The starting design was a 66-residue helical minibinder, and its target was an NADH:ubiquinone oxidoreductase 30 kDa subunit domain-containing protein from Acidobacteriota. All structures and binding outcomes here were predicted by computation, and none was measured.

Target sequence: MVGRDWESEVKAVFGEDNVSRGADGYFWVQIGPQALRESVAALKDRLGLTNLSTIVAEDMREHYLLSYPFLGGIVVTLQVRIDKDKPEVPSLAGTVAGAIVYEREVHDVMGITPVGHPDLRRQVLPDDWPVGVHPLRKDTKLPSGSME

Starting design: MSEYEKIFEEIEAELGDSLEELAYKNGKAYAHFKIAKKFYDEGLSKNPKYFERIVKNLQEELEKMR

Co-folded model of the target and the binder:
């Protein structure tokens, strides 16, 4: 064999059943929220992937979904299912550049709390936005803004 | 049609097929776009209190990408 076999390496780190590869060649890795910090450490230590580009939050029917795309020689996106009854995830602030801001954005729009975040405050929502209203949740009614 | 409704419509048209890519290039811009789109689709974009500021922030994030 010539060259690096990324698929085998990613599967060795995360388990074959948790790894898929899209048509674009990007890797997708399903993990539990409790495994997030160790998964990030494994990306850095075993695959050399240190650049988190964003955190994407989606409201699915049965759960919230967080996607953590790590960029480098390949792309590996960690995907975390979040129970709607306990919308929490461990904070990556302090270990991953940019995470402190991305986690504020996720909390703003989806109401998922980054546990251990050092300075959780509003990032994208206007200052006078109603407390506890997370606009990208499917069940959220948007504030009219006309009522003062 | 408000000034910011027109601006949002132009942004949506310019993004076109690139919207999905925006999520991975600039998650902040993507978040602002999705919030603005929800206001717009639900008929709440005529009230400028939130929509105007969200669209302005979206413009700012898109400008950072140039």
């Amino acid at each position: 064999m010539v060259g690096r076999d990324w698929e085998s390496e990613v599967k060795a780190v995360f388990g074959e059943d948790n790894v898929s590869r899209g048509a674009d060649g990007y890797f997708w890795v399903q993990i539990g929220p409790q495994a997030l910090r160790e998964s990030v450490a494994a990306l850095k230590d075993r695959l050399g992937l240190t650049n988190l580009s964003t955190i994407v939050a989606e409201d699915m029917r049965e759960h919230y979904l967080l996607s953590y795309p790590f960029l480098g020689g390949i792309v590996v996106t960690l995907q975390v299912r979040i129970d709607k009854d306990k919308p929490e995830v461990p904070s990556l602030a302090g270990t991953v550049a940019g995470a402190i801001v991305y986690e504020r954005e996720v909390h703003d729009v989806m109401g998922i709390t980054p546990v251990g975040h050092p300075d959780l405050r509003r990032q994208v929502l206007p200052d006078d936005w109603p407390v506890g209203v997370h606009p990208l949740r499917k069940d959220t009614k948007l504030p009219s803004g006309s009522m003062e | 049609m408000s000034e910011y409704e027109k601006i949002f419509e132009e942004i949506e048209a310019e993004l076109g097929d690139s919207l999905e890519e925006l999520a991975y290039k600039n998650g902040k811009a993507y978040a602002h776009f999705k919030i603005a789109k929800k206001f717009y689709d639900e008929g709440l974009s005529k009230n400028p209190k939130y929509f105007e500021r969200i669209v302005k922030n979206l413009q700012e994030e898109l400008e950072k990408m140039r």

The binder lay mostly against target loops. Its third helix set H32 on the target's V124, K34 and I35 on L136, and F39 on W129 and L142, while K38 hydrogen-bonded to the target backbone. From the fourth helix, K49 and R53 formed salt bridges with the target's D128, and Y50 packed on P126, D128, W129 and P143. Y24, in the second helix, rested on the target's P69. This design was the first running best.

In the first step, the K28H+A31E variant was predicted to perform worse against the target than the running best. In the third helix, K28 had only grazed the target, whereas H28 hydrogen-bonded to its E105. E31, however, put an acid near the target's E105 and hydrophobic V109 and L136, and the binder's Y50 stopped packing on D128. The acid may have outweighed the new bond, but neither substitution was tested alone.

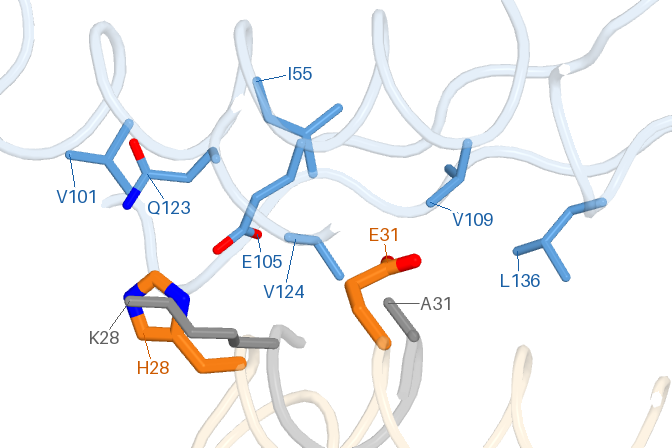
K28H+A31E near the target's E105, V109 and V124, with old side chains gray, new ones orange and target residues blue. In every panel, a dashed line is a polar contact in that particular model; the description keeps to bonds found in a majority of the models.

E42L pushed predicted binding sharply downward. At this third-helix position, glutamate and leucine alike only brushed the target's L142. The pose shifted and the binder's K38 lost its bond to the backbone of target T140, though the local contacts did not show why.

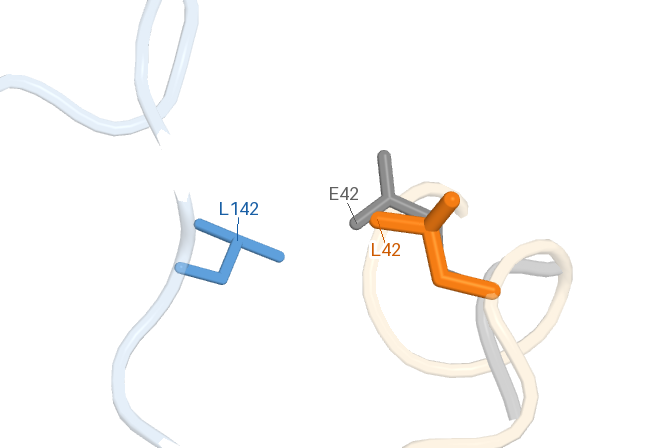
E42L beside the target's L142.

K38Q+Y50H was expected to render the binder far less potent than the running best. K38 had bonded to the backbone of the target's P135, R137 and T140, and Y50 to that of D128. With both side chains shortened, no reliable binding arrangement emerged, and the blame could not be divided.

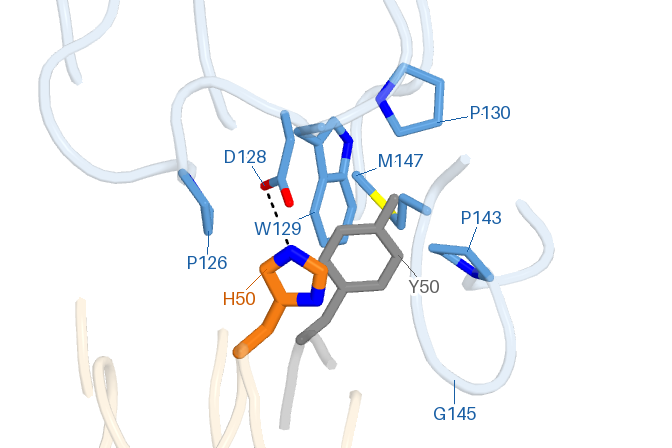
Y50H among the target's P126, D128, W129 and P143.

The K49R variant seemed, in the model, to bind less strongly than the running best. Arginine kept the salt bridge to the target's D128 but lost lysine's packing on G145, although the binder's Y24 gained a backbone hydrogen bond to target S53. Shape may have mattered here as well as charge.

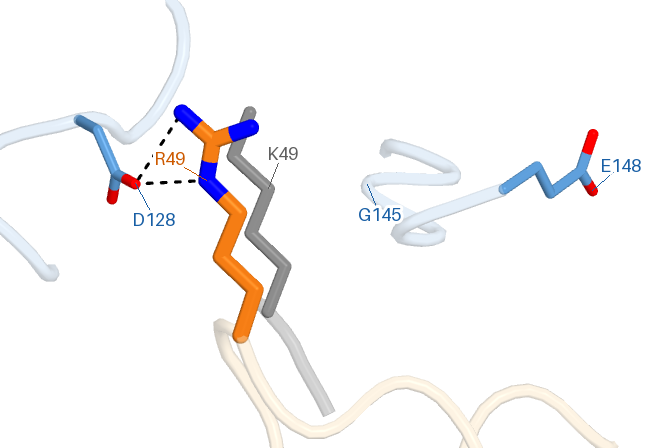
K49R near the target's D128 and G145.

Y50L was predicted to be a severe impairment, and the complex could not be modelled with confidence. Leucine has neither the flat ring that lay against the target's prolines and W129 nor a hydroxyl for hydrogen bonding, suggesting that a greasy side chain alone was not enough.

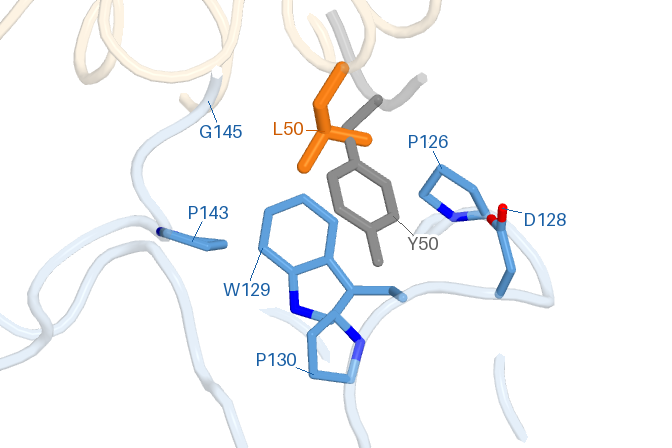
Y50L among the target's P126, D128, W129 and P143.

The F39P variant was computed to perform far worse than the running best, with no dependable placement on the target. Proline removed the ring that had packed on the target's W129 and L142, and, lacking a backbone NH, may also have distorted the third helix.

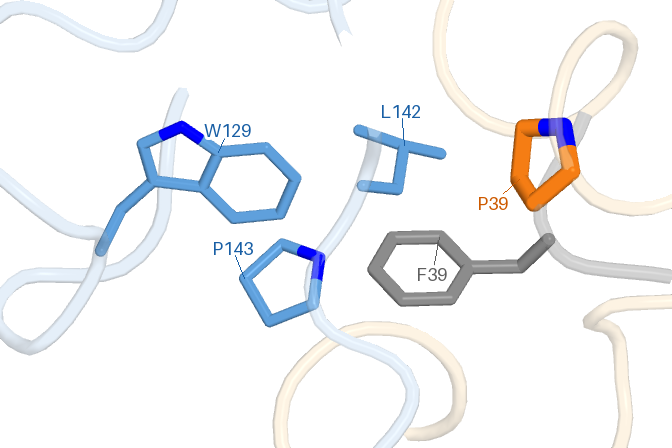
F39P beside the target's W129, L142 and P143.

K38M drove predicted binding far downward and left the binder's position uncertain. Methionine resembles lysine's hydrocarbon stem but lacks its charged amine. This pointed to the bonds with the target's backbone carbonyls as more important than packing on its L142.

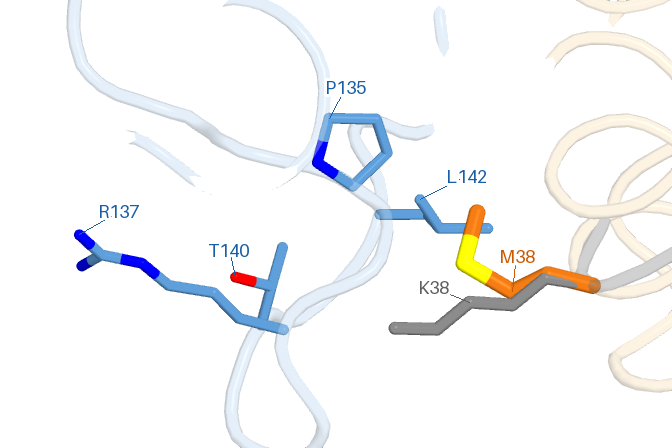
K38M, laid onto the earlier pose, near the target's P135, R137, T140 and L142.

N47Y+Y50V was likewise expected to make the binder much less potent, and gave no convincing complex. N47, in the loop before the fourth helix, had packed on the target's G145. Losing the Y50 ring again could have been enough, so the step said little about position 47.

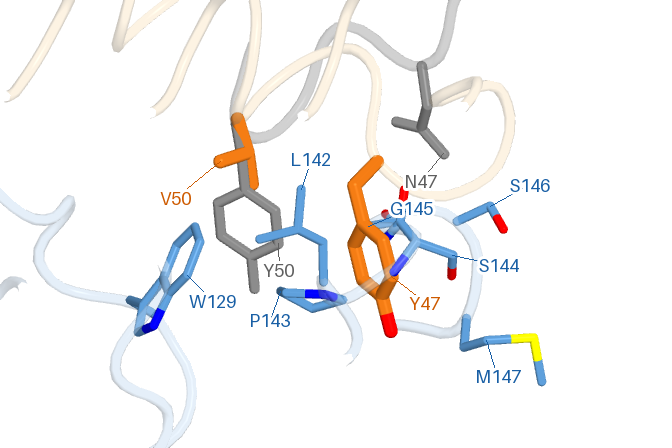
N47Y+Y50V, laid onto the earlier pose, near the target's W129, P143 and G145.

The Y24F+K34H variant appeared in the prediction to bind far less strongly than the running best. It removed a hydroxyl from the ring on the target's P69 and shortened the side chain on L136. No trustworthy pose remained to explain why such modest changes cost so much.

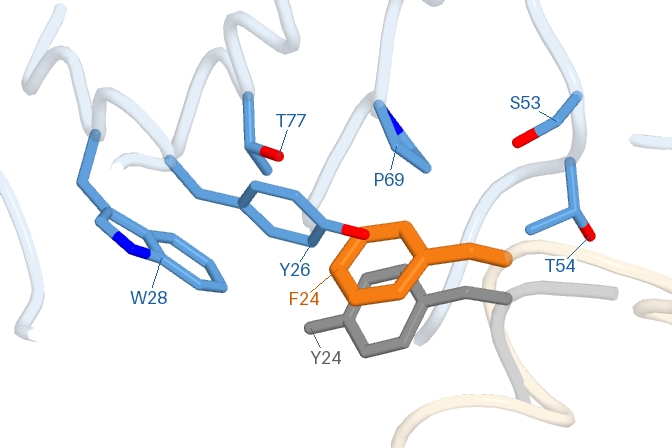
Y24F near the target's S53, T54 and P69.

I35E was a probable severe impairment by computation, again without a well-defined complex. Isoleucine had packed on the target's P135 and L136, where a carboxylate would presumably have shed water without finding a partner.

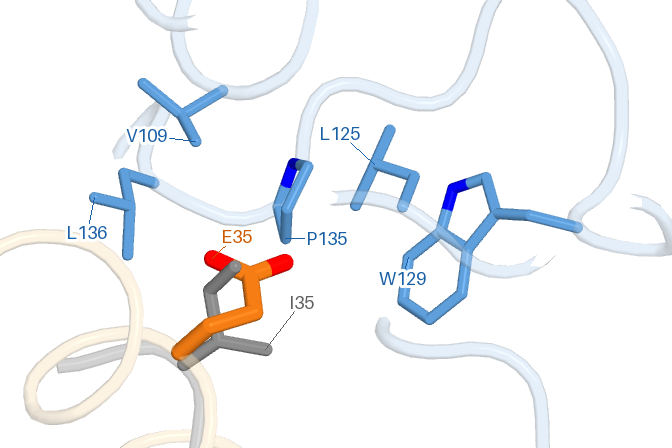
I35E, laid onto the earlier pose, near the target's V109, P135 and L136.

The P48N variant was predicted to perform better than the running best. The loop proline had made no lasting target contact, whereas asparagine hydrogen-bonded to the backbone of the target's P143 and packed on G145. The binder's K49 also gained a backbone-to-backbone bond with G145. A hydrogen-bond donor apparently suited this exposed stretch of target backbone, and P48N was carried forward.

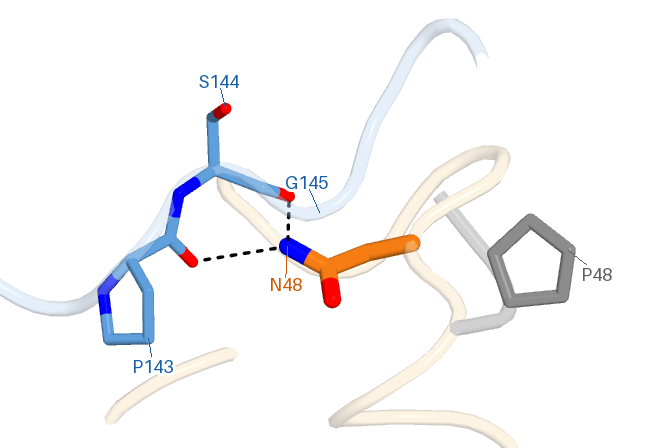
P48N beside the target's P143, S144 and G145.

Y24M+H32Y nudged nothing else at the interface and pushed predicted binding upward. In the running best, Y24 only grazed the target's S53; M24 made a backbone hydrogen bond to it and packed on the target's Y26 and P69. Y32 packed on V124 as histidine had. Flexible methionine may have fitted better, but the credit could not be split, and both substitutions were kept.

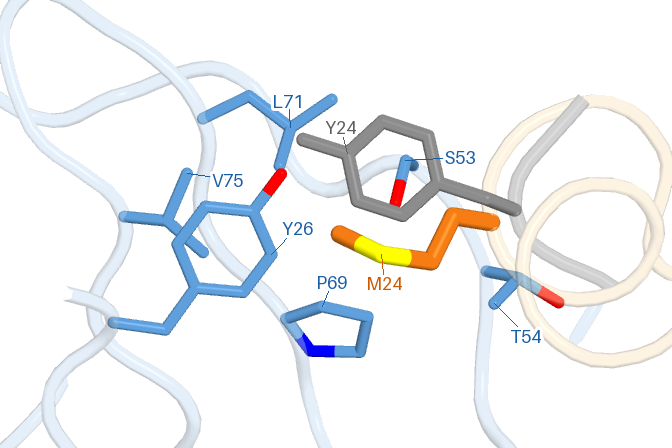
Y24M near the target's Y26, S53 and P69.

K38Y was expected to leave the binder far less potent than the new running best. Tyrosine kept the packing on the target's L142 and the bond to T140, but lost the bonds to P135 and R137. A hydroxyl apparently could not replace lysine's amine, even though the binder's Y50 gained packing on target P130.

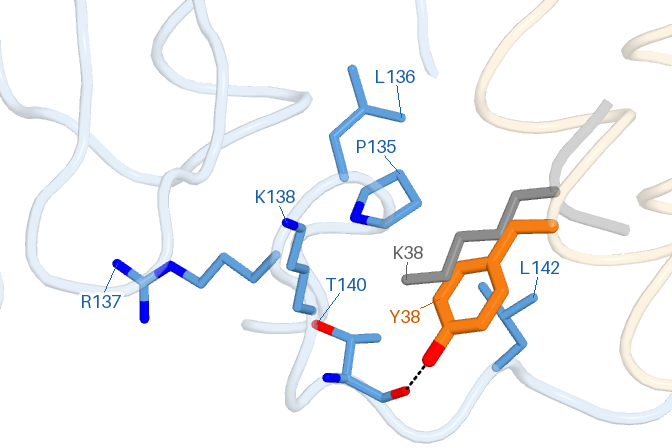
K38Y near the target's P135, R137, T140 and L142.

The K38L variant also seemed, as modelled, to bind much less strongly. Leucine made none of lysine's hydrogen bonds and only skimmed the target's P135, L136 and L142, while the binder's N48 lost its bond to P143. Every replacement tried at position 38 had lacked both lysine's charge and its ability to bridge several carbonyls.

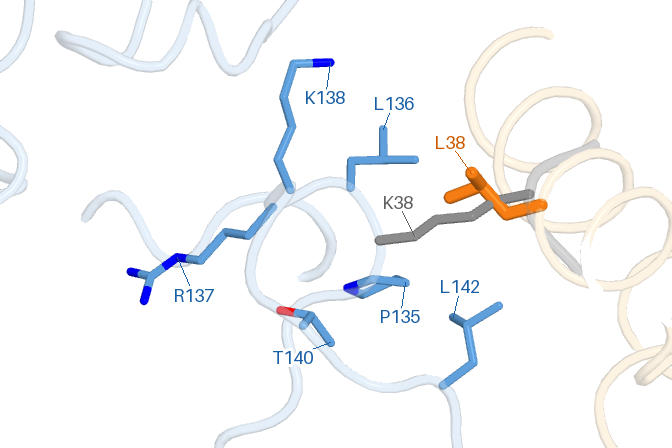
K38L near the target's P135, L136 and L142.

F39W was computed to be a large impairment. Tryptophan kept phenylalanine's packing on the target's W129, L142 and P143 and added a bond to the P143 backbone. The binder's N48 gained packing on S144, but its L44 came off L142. The larger ring may have crowded the site, though the contacts hardly accounted for so large a loss.

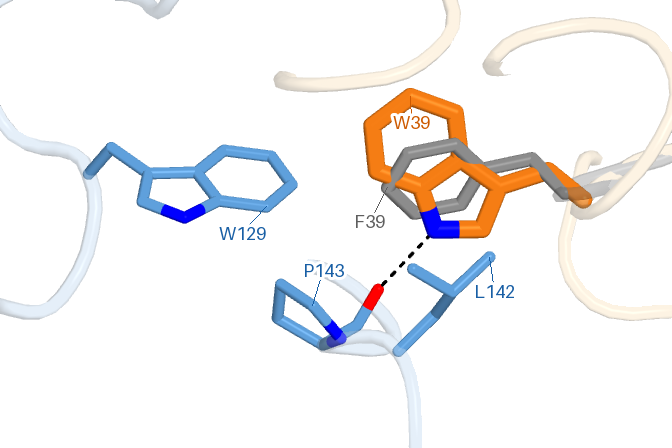
F39W against the target's W129, L142 and P143.

The G27S variant was predicted to outperform the running best. Glycine, in the third helix, had hardly reached the target, while serine packed on its Y102 and hydrogen-bonded to E105. The binder's A23 gained a backbone bond to T54 and A31 settled on V124, although M24 lost its bond to S53. A small hydroxyl side chain seemed to fill the gap and satisfy the target's acid, and G27S was kept.

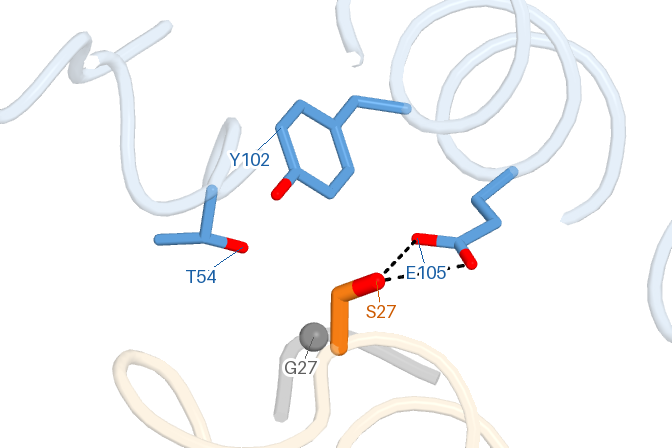
G27S near the target's T54, Y102 and E105.

K34R+F39R sent predicted binding steeply downward. R34 stayed on the target's L136 and bonded to the A57 backbone. R39 bonded to the backbone of P143 and S144 but gave up packing on W129 and P143, and the binder's N48 lost its bond to P143. The new bonds may not have repaid the lost aromatic packing, although neither substitution was isolated.

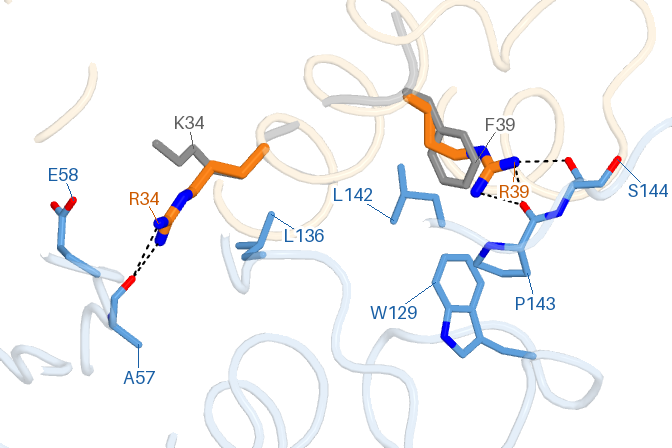
K34R+F39R near the target's A57, W129, L136 and P143.

The overall best design carried Y24M+G27S+H32Y+P48N. It was predicted to bind far better than the start, with a confidently modelled interface.

Final design: MSEYEKIFEEIEAELGDSLEELAMKNSKAYAYFKIAKKFYDEGLSKNNKYFERIVKNLQEELEKMR

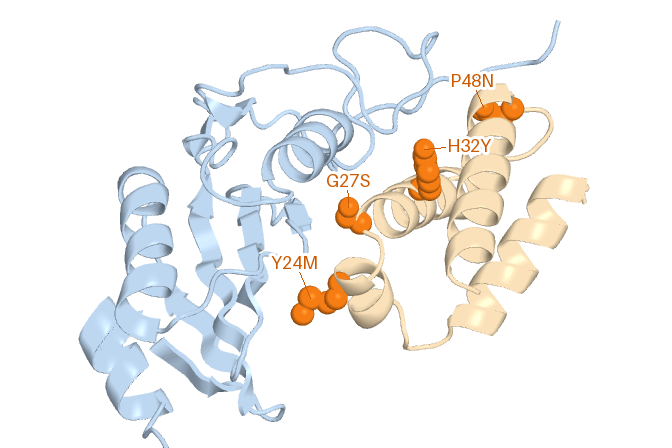
The final complex, with the target pale blue, the binder pale orange and side chains that differ from the start as orange spheres.

The predictions favored a binder that combined close packing with hydrogen bonds to the target's loop backbone. At its center were lysine at binder position 38 for the carbonyls of target P135 and R137, hydrophobic isoleucine at 35 for V109, P135 and L136, phenylalanine at 39 for W129 and L142, and tyrosine at 50 for D128, W129 and P143. Lysine was preferred over arginine at 49, opposite the target's D128.

The predicted gains came around that center: asparagine at 48 for the target's P143 to G145 stretch, serine at 27 for Y102 and E105, and, as a pair, methionine at 24 on P69 and L71 with tyrosine at 32 on V124. The predictions disfavored an acid at 35, uncharged residues at 38, proline or a bulkier ring at 39, smaller side chains at 50 and leucine in place of E42. Extra hydrogen bonds alone were a poor guide, since several variants gained them and were still predicted to bind less well.